# Design review: a nanobody against RsfS

A tryptophan set in a helix, alongside a leucine and close to two tyrosines, is the most distinctive residue of this site on RsfS, the ribosomal silencing factor of Chromobacterium violaceum. The site also takes in loops and strands that mix hydrophobic and acidic side chains.

Target sequence: MEIQEISKLAIEALEDIKGKDIIELDTSKLTSLFQRMIVATGDSNRQVKALANSVQVKLKEAGVDIVGSEGHESGEWVLVDAGDVVVHVMLPAVRDYYDIEALWGGQKPSFAVGAAKPWSAV

Starting nanobody: QWQLVESGGGLVQAGGSLRLSCTASGFRFSDYVFGWYRQTAGNEREWVAFIGFTGYTKYADSVKGRFTISRDNAKNTVYLQMNSLKPEDTAVYYCAAGDGLPPFRPKYWGQGTPVTVSS

Structure prediction before any mutation:
């Protein structure tokens, strides 16, 4: 399955559970460890966990291998590692604190339904 | 075999400056982001500073304006310039490398370099 298709499915899975501020970042120019990063916000620990689970289920159903996942215990930040595509789901305060979009030179994804926020320098 | 080696720690008077270095080997330096953490006895490690792939930086509020993180990809080295040091900055300082997920996924840790700031 092509990376763009994997990203589309992950974004759809986040939208299914009403994920907020969904963005996709092209990381291939900055690191060789993965090719795309998707970031989304959940309003509660429970929703963050549900969003991450939705991504895992949808990707597994499409035949995408999940390399790993971390952060399920707290639900403040959950990572879903699908190899070339990495998905972060965070509480709003966690996302603001780490400013992960600015780290990766954030851009508004052309197919995301959520508005991309501009990165900020600290 | 990966390695992160910190150096430059020591004893300094309040108001003084130190520059910490962290030299990396055993992995492709440019693929990683780096941070500095510090720890006092009996406490959890505290995040201090972060530097991304392109030189984007972020600092803990307690050090903002006094500390500067930098990286030199040609030397596989990360630096922490610490100015206007306070006794509260006394800690063991750790360099960490991660794949861009610094809140709870540092992949490599150094052994630490002690810093003591006397009043």
């Amino acid at each position: 399955m092509e990376i763009q298709e994997i990203s589309k499915l992950a974004i759809e899975a986040l939208e299914d559970i009403k994920g907020k501020d969904i963005i996709e970042l092209d990381t291939s120019k900055l690191t060789s460890l993965f090719q795309r990063m998707i970031v989304a916000t959940g309003d509660s620990n429970r929703q963050v966990k549900a969003l991450a689970n939705s991504v895992q289920v949808k990707l597994k159903e499409a035949g995408v291998d999940i390399v790993g996942s971390e952060g399920h215990e707290s639900g403040e930040w959950v990572l879903v590692d699908a190899g070339d595509v990495v998905v972060h789901v965070m509480l709003p305060a966690v996302r603001d604190y780490y400013d992960i979009e600015a780290l990766w030179g954030g851009q508004k994804p052309s197919f995301a339904v959520g508005a991309a926020k501009p990165w900020s320098a600290v | 075999q990966w390695q992160l080696v910190e150096s430059g720690g020591g004893l300094v008077q309040a108001g003084g400056s130190l520059r910490l270095s962290c030299t990396a080997s055993g992995f492709r330096f440019s693929d990683y982001v780096f941070g500095w953490y510090r720890q006092t006895a009996g406490n959890e490690r505290e995040w201090v500073a972060f530097i991304g792939f392109t030189g984007y930086t972020k600092y803990a509020d307690s050090v903002k304006g006094r500390f500067t993180i930098s990286r030199d990809n040609a030397k596989n080295t990360v630096y922490l310039q610490m100015n206007s040091l306070k006794p509260e900055d006394t800690a063991v300082y750790y360099c960490a490398a991660g794949d861009g997920l610094p809140p709870f996924r540092p992949k490599y840790w150094g052994q630490g370099t002690p810093v003591t700031v006397s009043s």

All structures and outcomes here are computed rather than measured, so real binding may differ. Residues are numbered sequentially along each chain, not by an antibody scheme. Each design makes one swap in the incumbent, the best design so far, and is compared with it.

Design 1. L101Y changes a CDR3 leucine whose contacts are unknown, because the starting nanobody cannot be placed reliably on the target. Predicted affinity stays about level. The placement remains uncertain, and the swap is not kept.

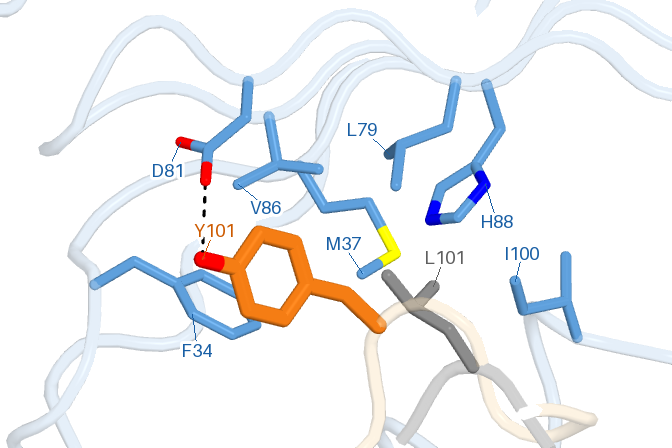
Binder swap L101Y, with the old side chain gray, the new one orange, and target residues including F34, L79 and D81 blue. Each close-up shows one of several predicted models, with close polar atoms joined by dashes; some don't hold up in repeat predictions, and the text doesn't count them.

Design 2. T54L replaces a CDR2 threonine, also without assignable contacts. The modelled interaction is essentially unchanged. There is still no dependable pose to interpret, and the start remains the incumbent.

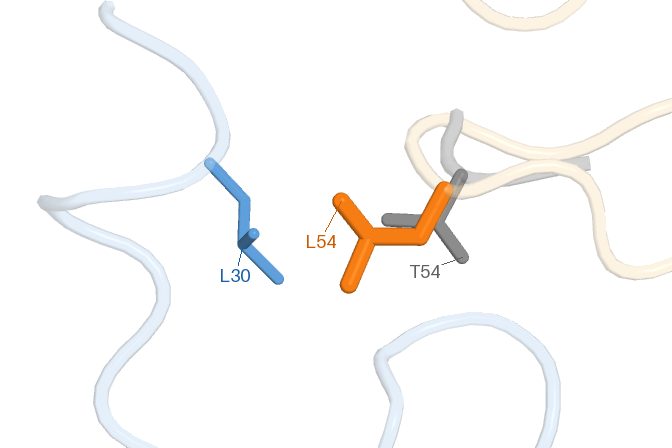
Binder swap T54L with target L30.

Design 3. V33I lengthens a CDR1 valine whose partners are likewise unknown. This design is expected to be a stronger binder and becomes the incumbent. A credible pose emerges, with binder I33 against target L103 and W104. The extra carbon probably improves the fit to this hydrophobic face of the helix.

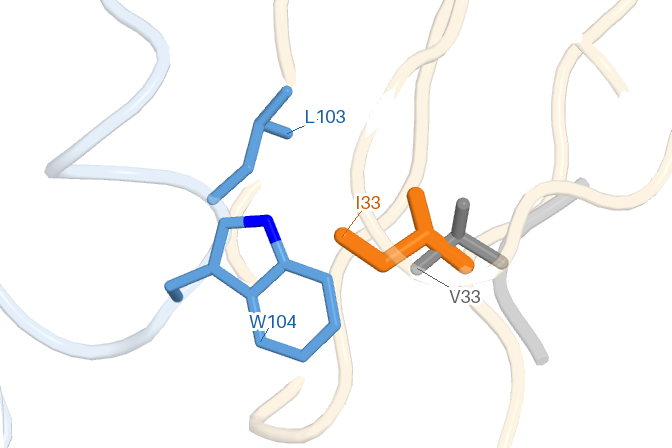
Binder swap V33I with target L103 and W104.

Design 4. F104P replaces a CDR3 phenylalanine that rests on target W77. Predicted affinity falls sharply, and the phenylalanine stays. The pose becomes unreliable, plausibly because proline both removes the aromatic contact and constrains the loop's backbone.

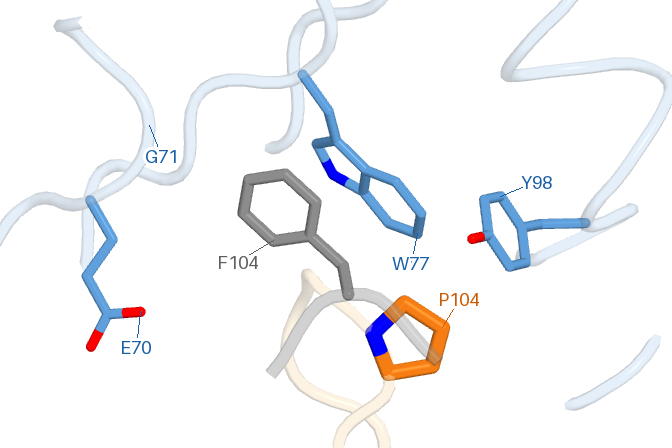
Binder swap F104P with target E70, G71, W77 and Y98.

Design 5. T54N alters the CDR2 threonine, which grazes target L30. The swap is predicted to be harmless but brings no advantage, so it is dropped. The asparagine brushes target L30 and G105, and the pose shifts, adding hydrogen bonds elsewhere while bringing binder K58 near the like charge of target K108. Position 54 appears peripheral.

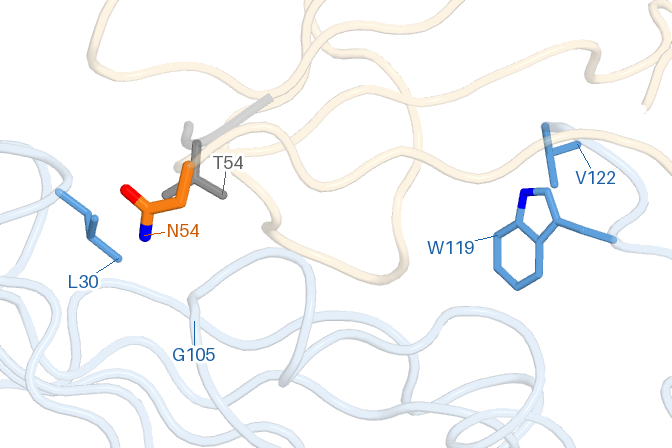
Binder swap T54N with target L30, G105, W119 and V122.

Design 6. F104W enlarges the CDR3 ring that lies against target W77. The modelled interaction gets weaker, and the incumbent stands. No trustworthy pose remains to explain why, though the indole may be too bulky for the space.

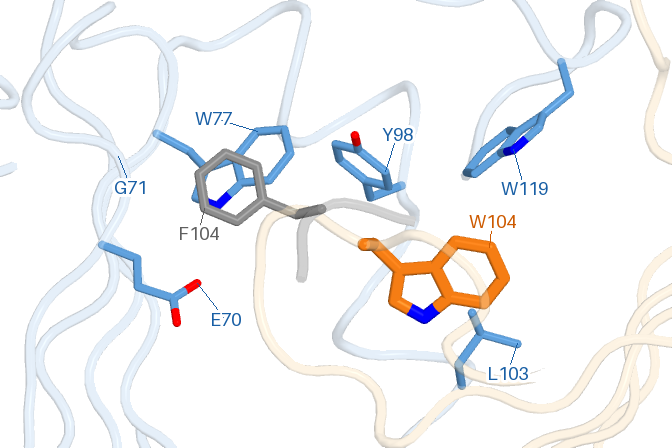
Binder swap F104W with target E70, G71, W77 and Y98.

Design 7. D31S shortens a CDR1 aspartate that hydrogen-bonds to the side chain and backbone of target S32, lies against target S32 and L33, and makes a backbone hydrogen bond to target T31. The swap is predicted to diminish binding greatly and is discarded. The nanobody no longer has a well-defined placement, suggesting that the carboxylate anchors this target loop in a way serine cannot.

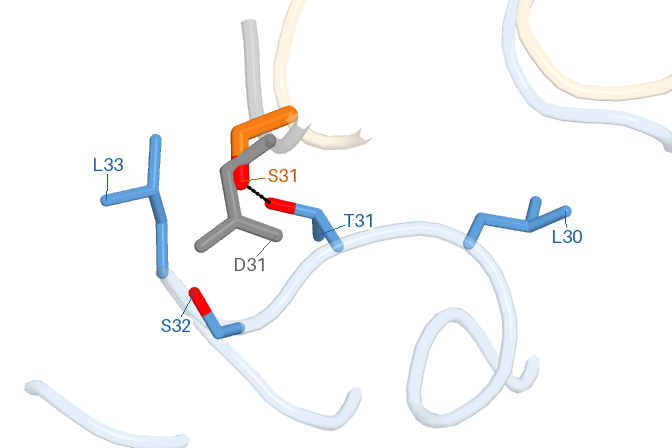
Binder swap D31S with target L30, T31, S32 and L33.

Design 8. Y56F removes the hydroxyl from a CDR2 tyrosine that hydrogen-bonds to target D99 and contacts target A102 and L103. Predicted affinity hardly moves, and the tyrosine is retained. Of those partners, phenylalanine keeps only A102. Either the hydroxyl contributes little, or new backbone hydrogen bonds elsewhere offset its loss.

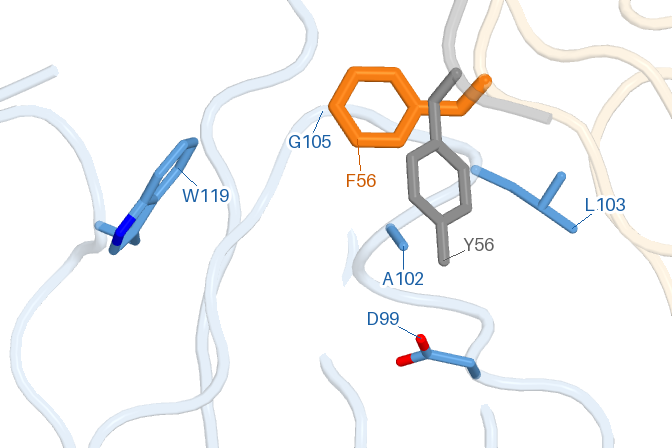
Binder swap Y56F with target D99, A102 and L103.

Design 9. P102A replaces a CDR3 proline in glancing contact with target W77. The modelled interaction gets stronger, making this the incumbent. Alanine itself only skims target E70, W77 and L79, but the pose shifts: binder G100 gains a backbone hydrogen bond to target H88, and binder L101 settles against target F34 and V86. Removing the proline ring probably lets the loop seat better.

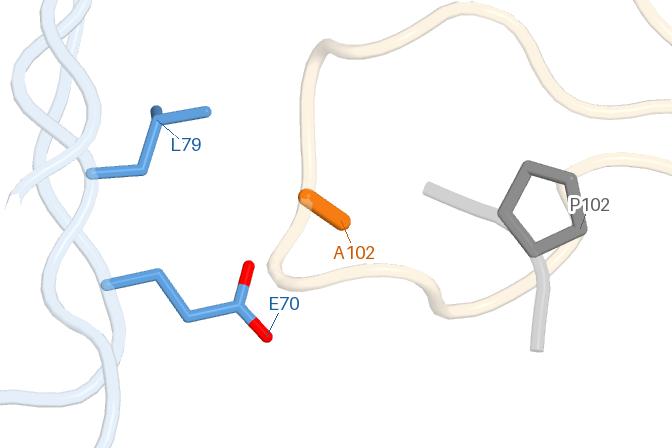
Binder swap P102A with target E70 and L79, the old binder overlaid on the new pose.

Design 10. K58I replaces a CDR2 lysine that forms a salt bridge with target D99 and hydrogen-bonds to the backbone of target D96 and Y97. Binding is expected to be much the same, so the lysine stays. Isoleucine sits against target D99 and L103, while binder Y37 and F50 pick up target W119. These gains may balance the lost polar contacts.

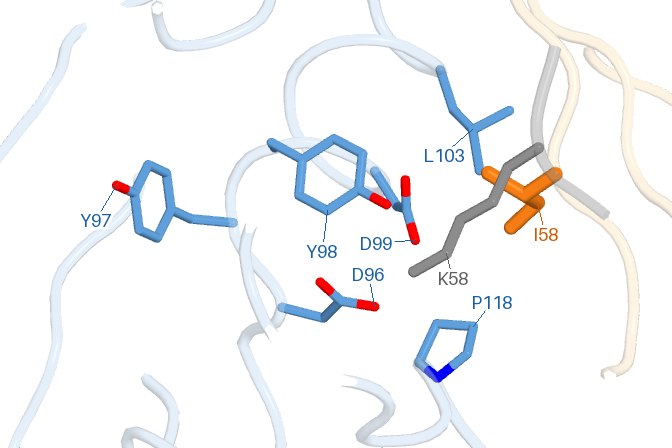
Binder swap K58I with target D96, Y97, D99 and L103.

Design 11. L101Y returns, with the leucine now lying against target F34 and V86. Predicted affinity rises substantially, and the swap is carried forward. In a shifted pose, the tyrosine contacts target E70, L79 and D81 and hydrogen-bonds to D81, while binder A102 gains a backbone hydrogen bond to target W104. A ring with a polar tip seems well suited to this partly hydrophobic, partly acidic surface. The same swap is neutral in design 1, so its benefit apparently depends on V33I, P102A or both.

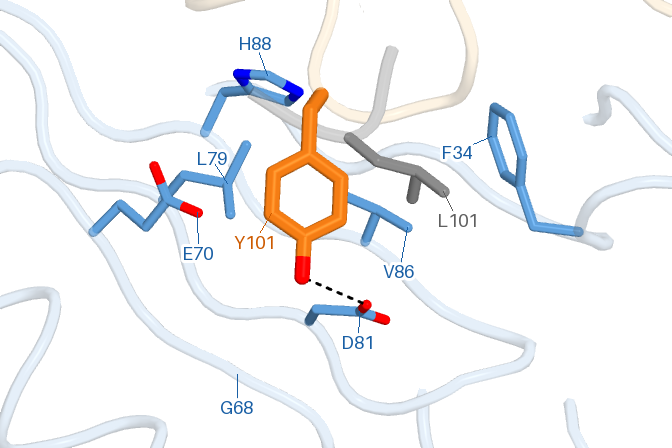
Binder swap L101Y with target F34, E70, L79, D81 and V86.

Design 12. F104Y adds a hydroxyl to the CDR3 ring, which now touches target E70, G71 and W77. The swap is predicted to be slightly harmful and is left out. Tyrosine keeps E70 and W77 as partners and hydrogen-bonds to the G71 backbone, but binder K58 and R105 lose some packing. The new bond may not quite repay that loss.

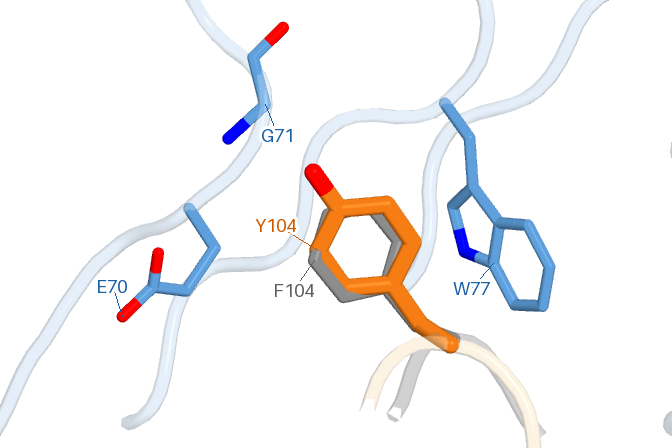
Binder swap F104Y with target E70, G71 and W77.

Design 13. D99R reverses the charge of a binder CDR3 aspartate in light contact with target L33, F34 and W104. The result is expected to be a much weaker binder, and the incumbent holds. Arginine meets target F34, forms a salt bridge with target D81 and hydrogen-bonds to the backbone of target G83. However, the pose shifts, separating binder G100 from target H88, binder Y101 from target E70, and binder F50 from target Y98. Accommodating the long side chain likely costs more than the salt bridge returns.

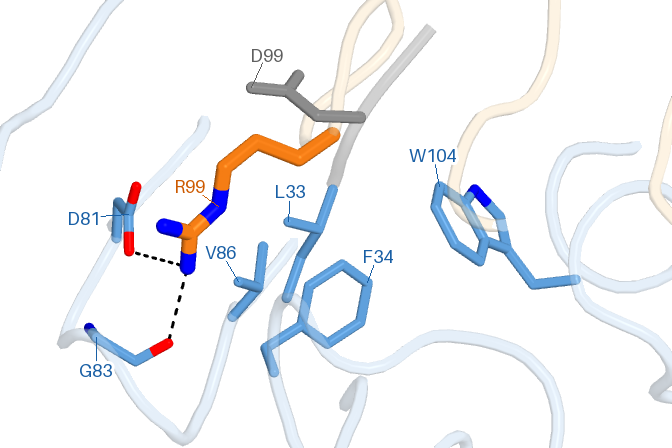
Binder swap D99R with target L33, F34, D81, G83 and W104.

Design 14. D31I puts a branched hydrophobic side chain in place of the CDR1 aspartate bonded to target T31 and S32. Predicted affinity falls steeply, and the aspartate is kept. As with serine, the pose becomes uncertain, consistent with a need for the carboxylate's hydrogen bonds.

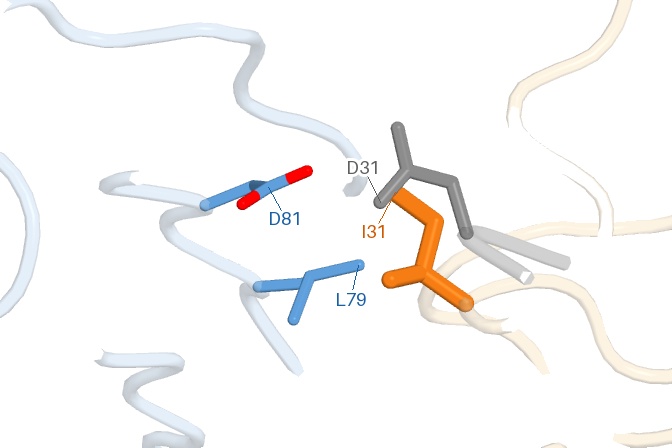
Binder swap D31I with target L79 and D81, the old binder overlaid on the new pose.

The best design overall is design 11, V33I+P102A+L101Y. It has a confidently modelled interface and is predicted to bind far more strongly than the start.

Final nanobody: QWQLVESGGGLVQAGGSLRLSCTASGFRFSDYIFGWYRQTAGNEREWVAFIGFTGYTKYADSVKGRFTISRDNAKNTVYLQMNSLKPEDTAVYYCAAGDGYAPFRPKYWGQGTPVTVSS

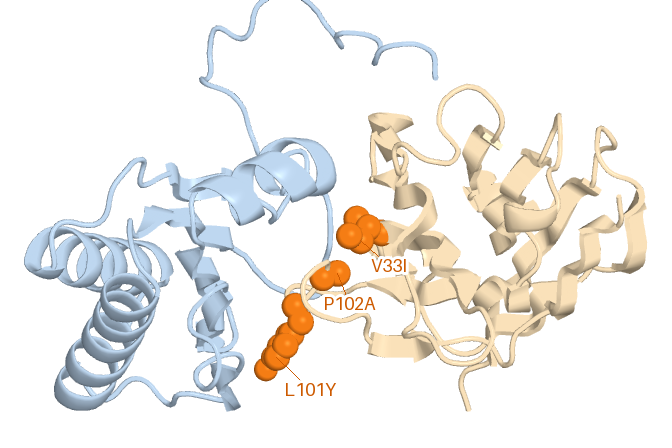
The whole final complex, with the target pale blue, the binder pale orange, and the side chains of V33I+P102A+L101Y as orange spheres.

Against this target, the predictions favor hydrophobic cover for the helical residues Y97, Y98, L103 and W104. Isoleucine serves better than valine at binder position 33, and binder W47, F50, F53 and P103 share this patch, though no swap tests them. The target loop at S32 prefers aspartate at binder position 31. On the strands, the predictions favor tyrosine at binder 101 reaching target D81, alanine over proline beside it at 102, and phenylalanine at binder 104 against target W77. Binder positions 54, 56 and 58 tolerate the swaps tried. The predictions argue against serine or isoleucine at binder 31, arginine at binder 99, and proline, tryptophan or, more mildly, tyrosine at binder 104. A new hydrogen bond or salt bridge is best judged alongside the contacts it displaces.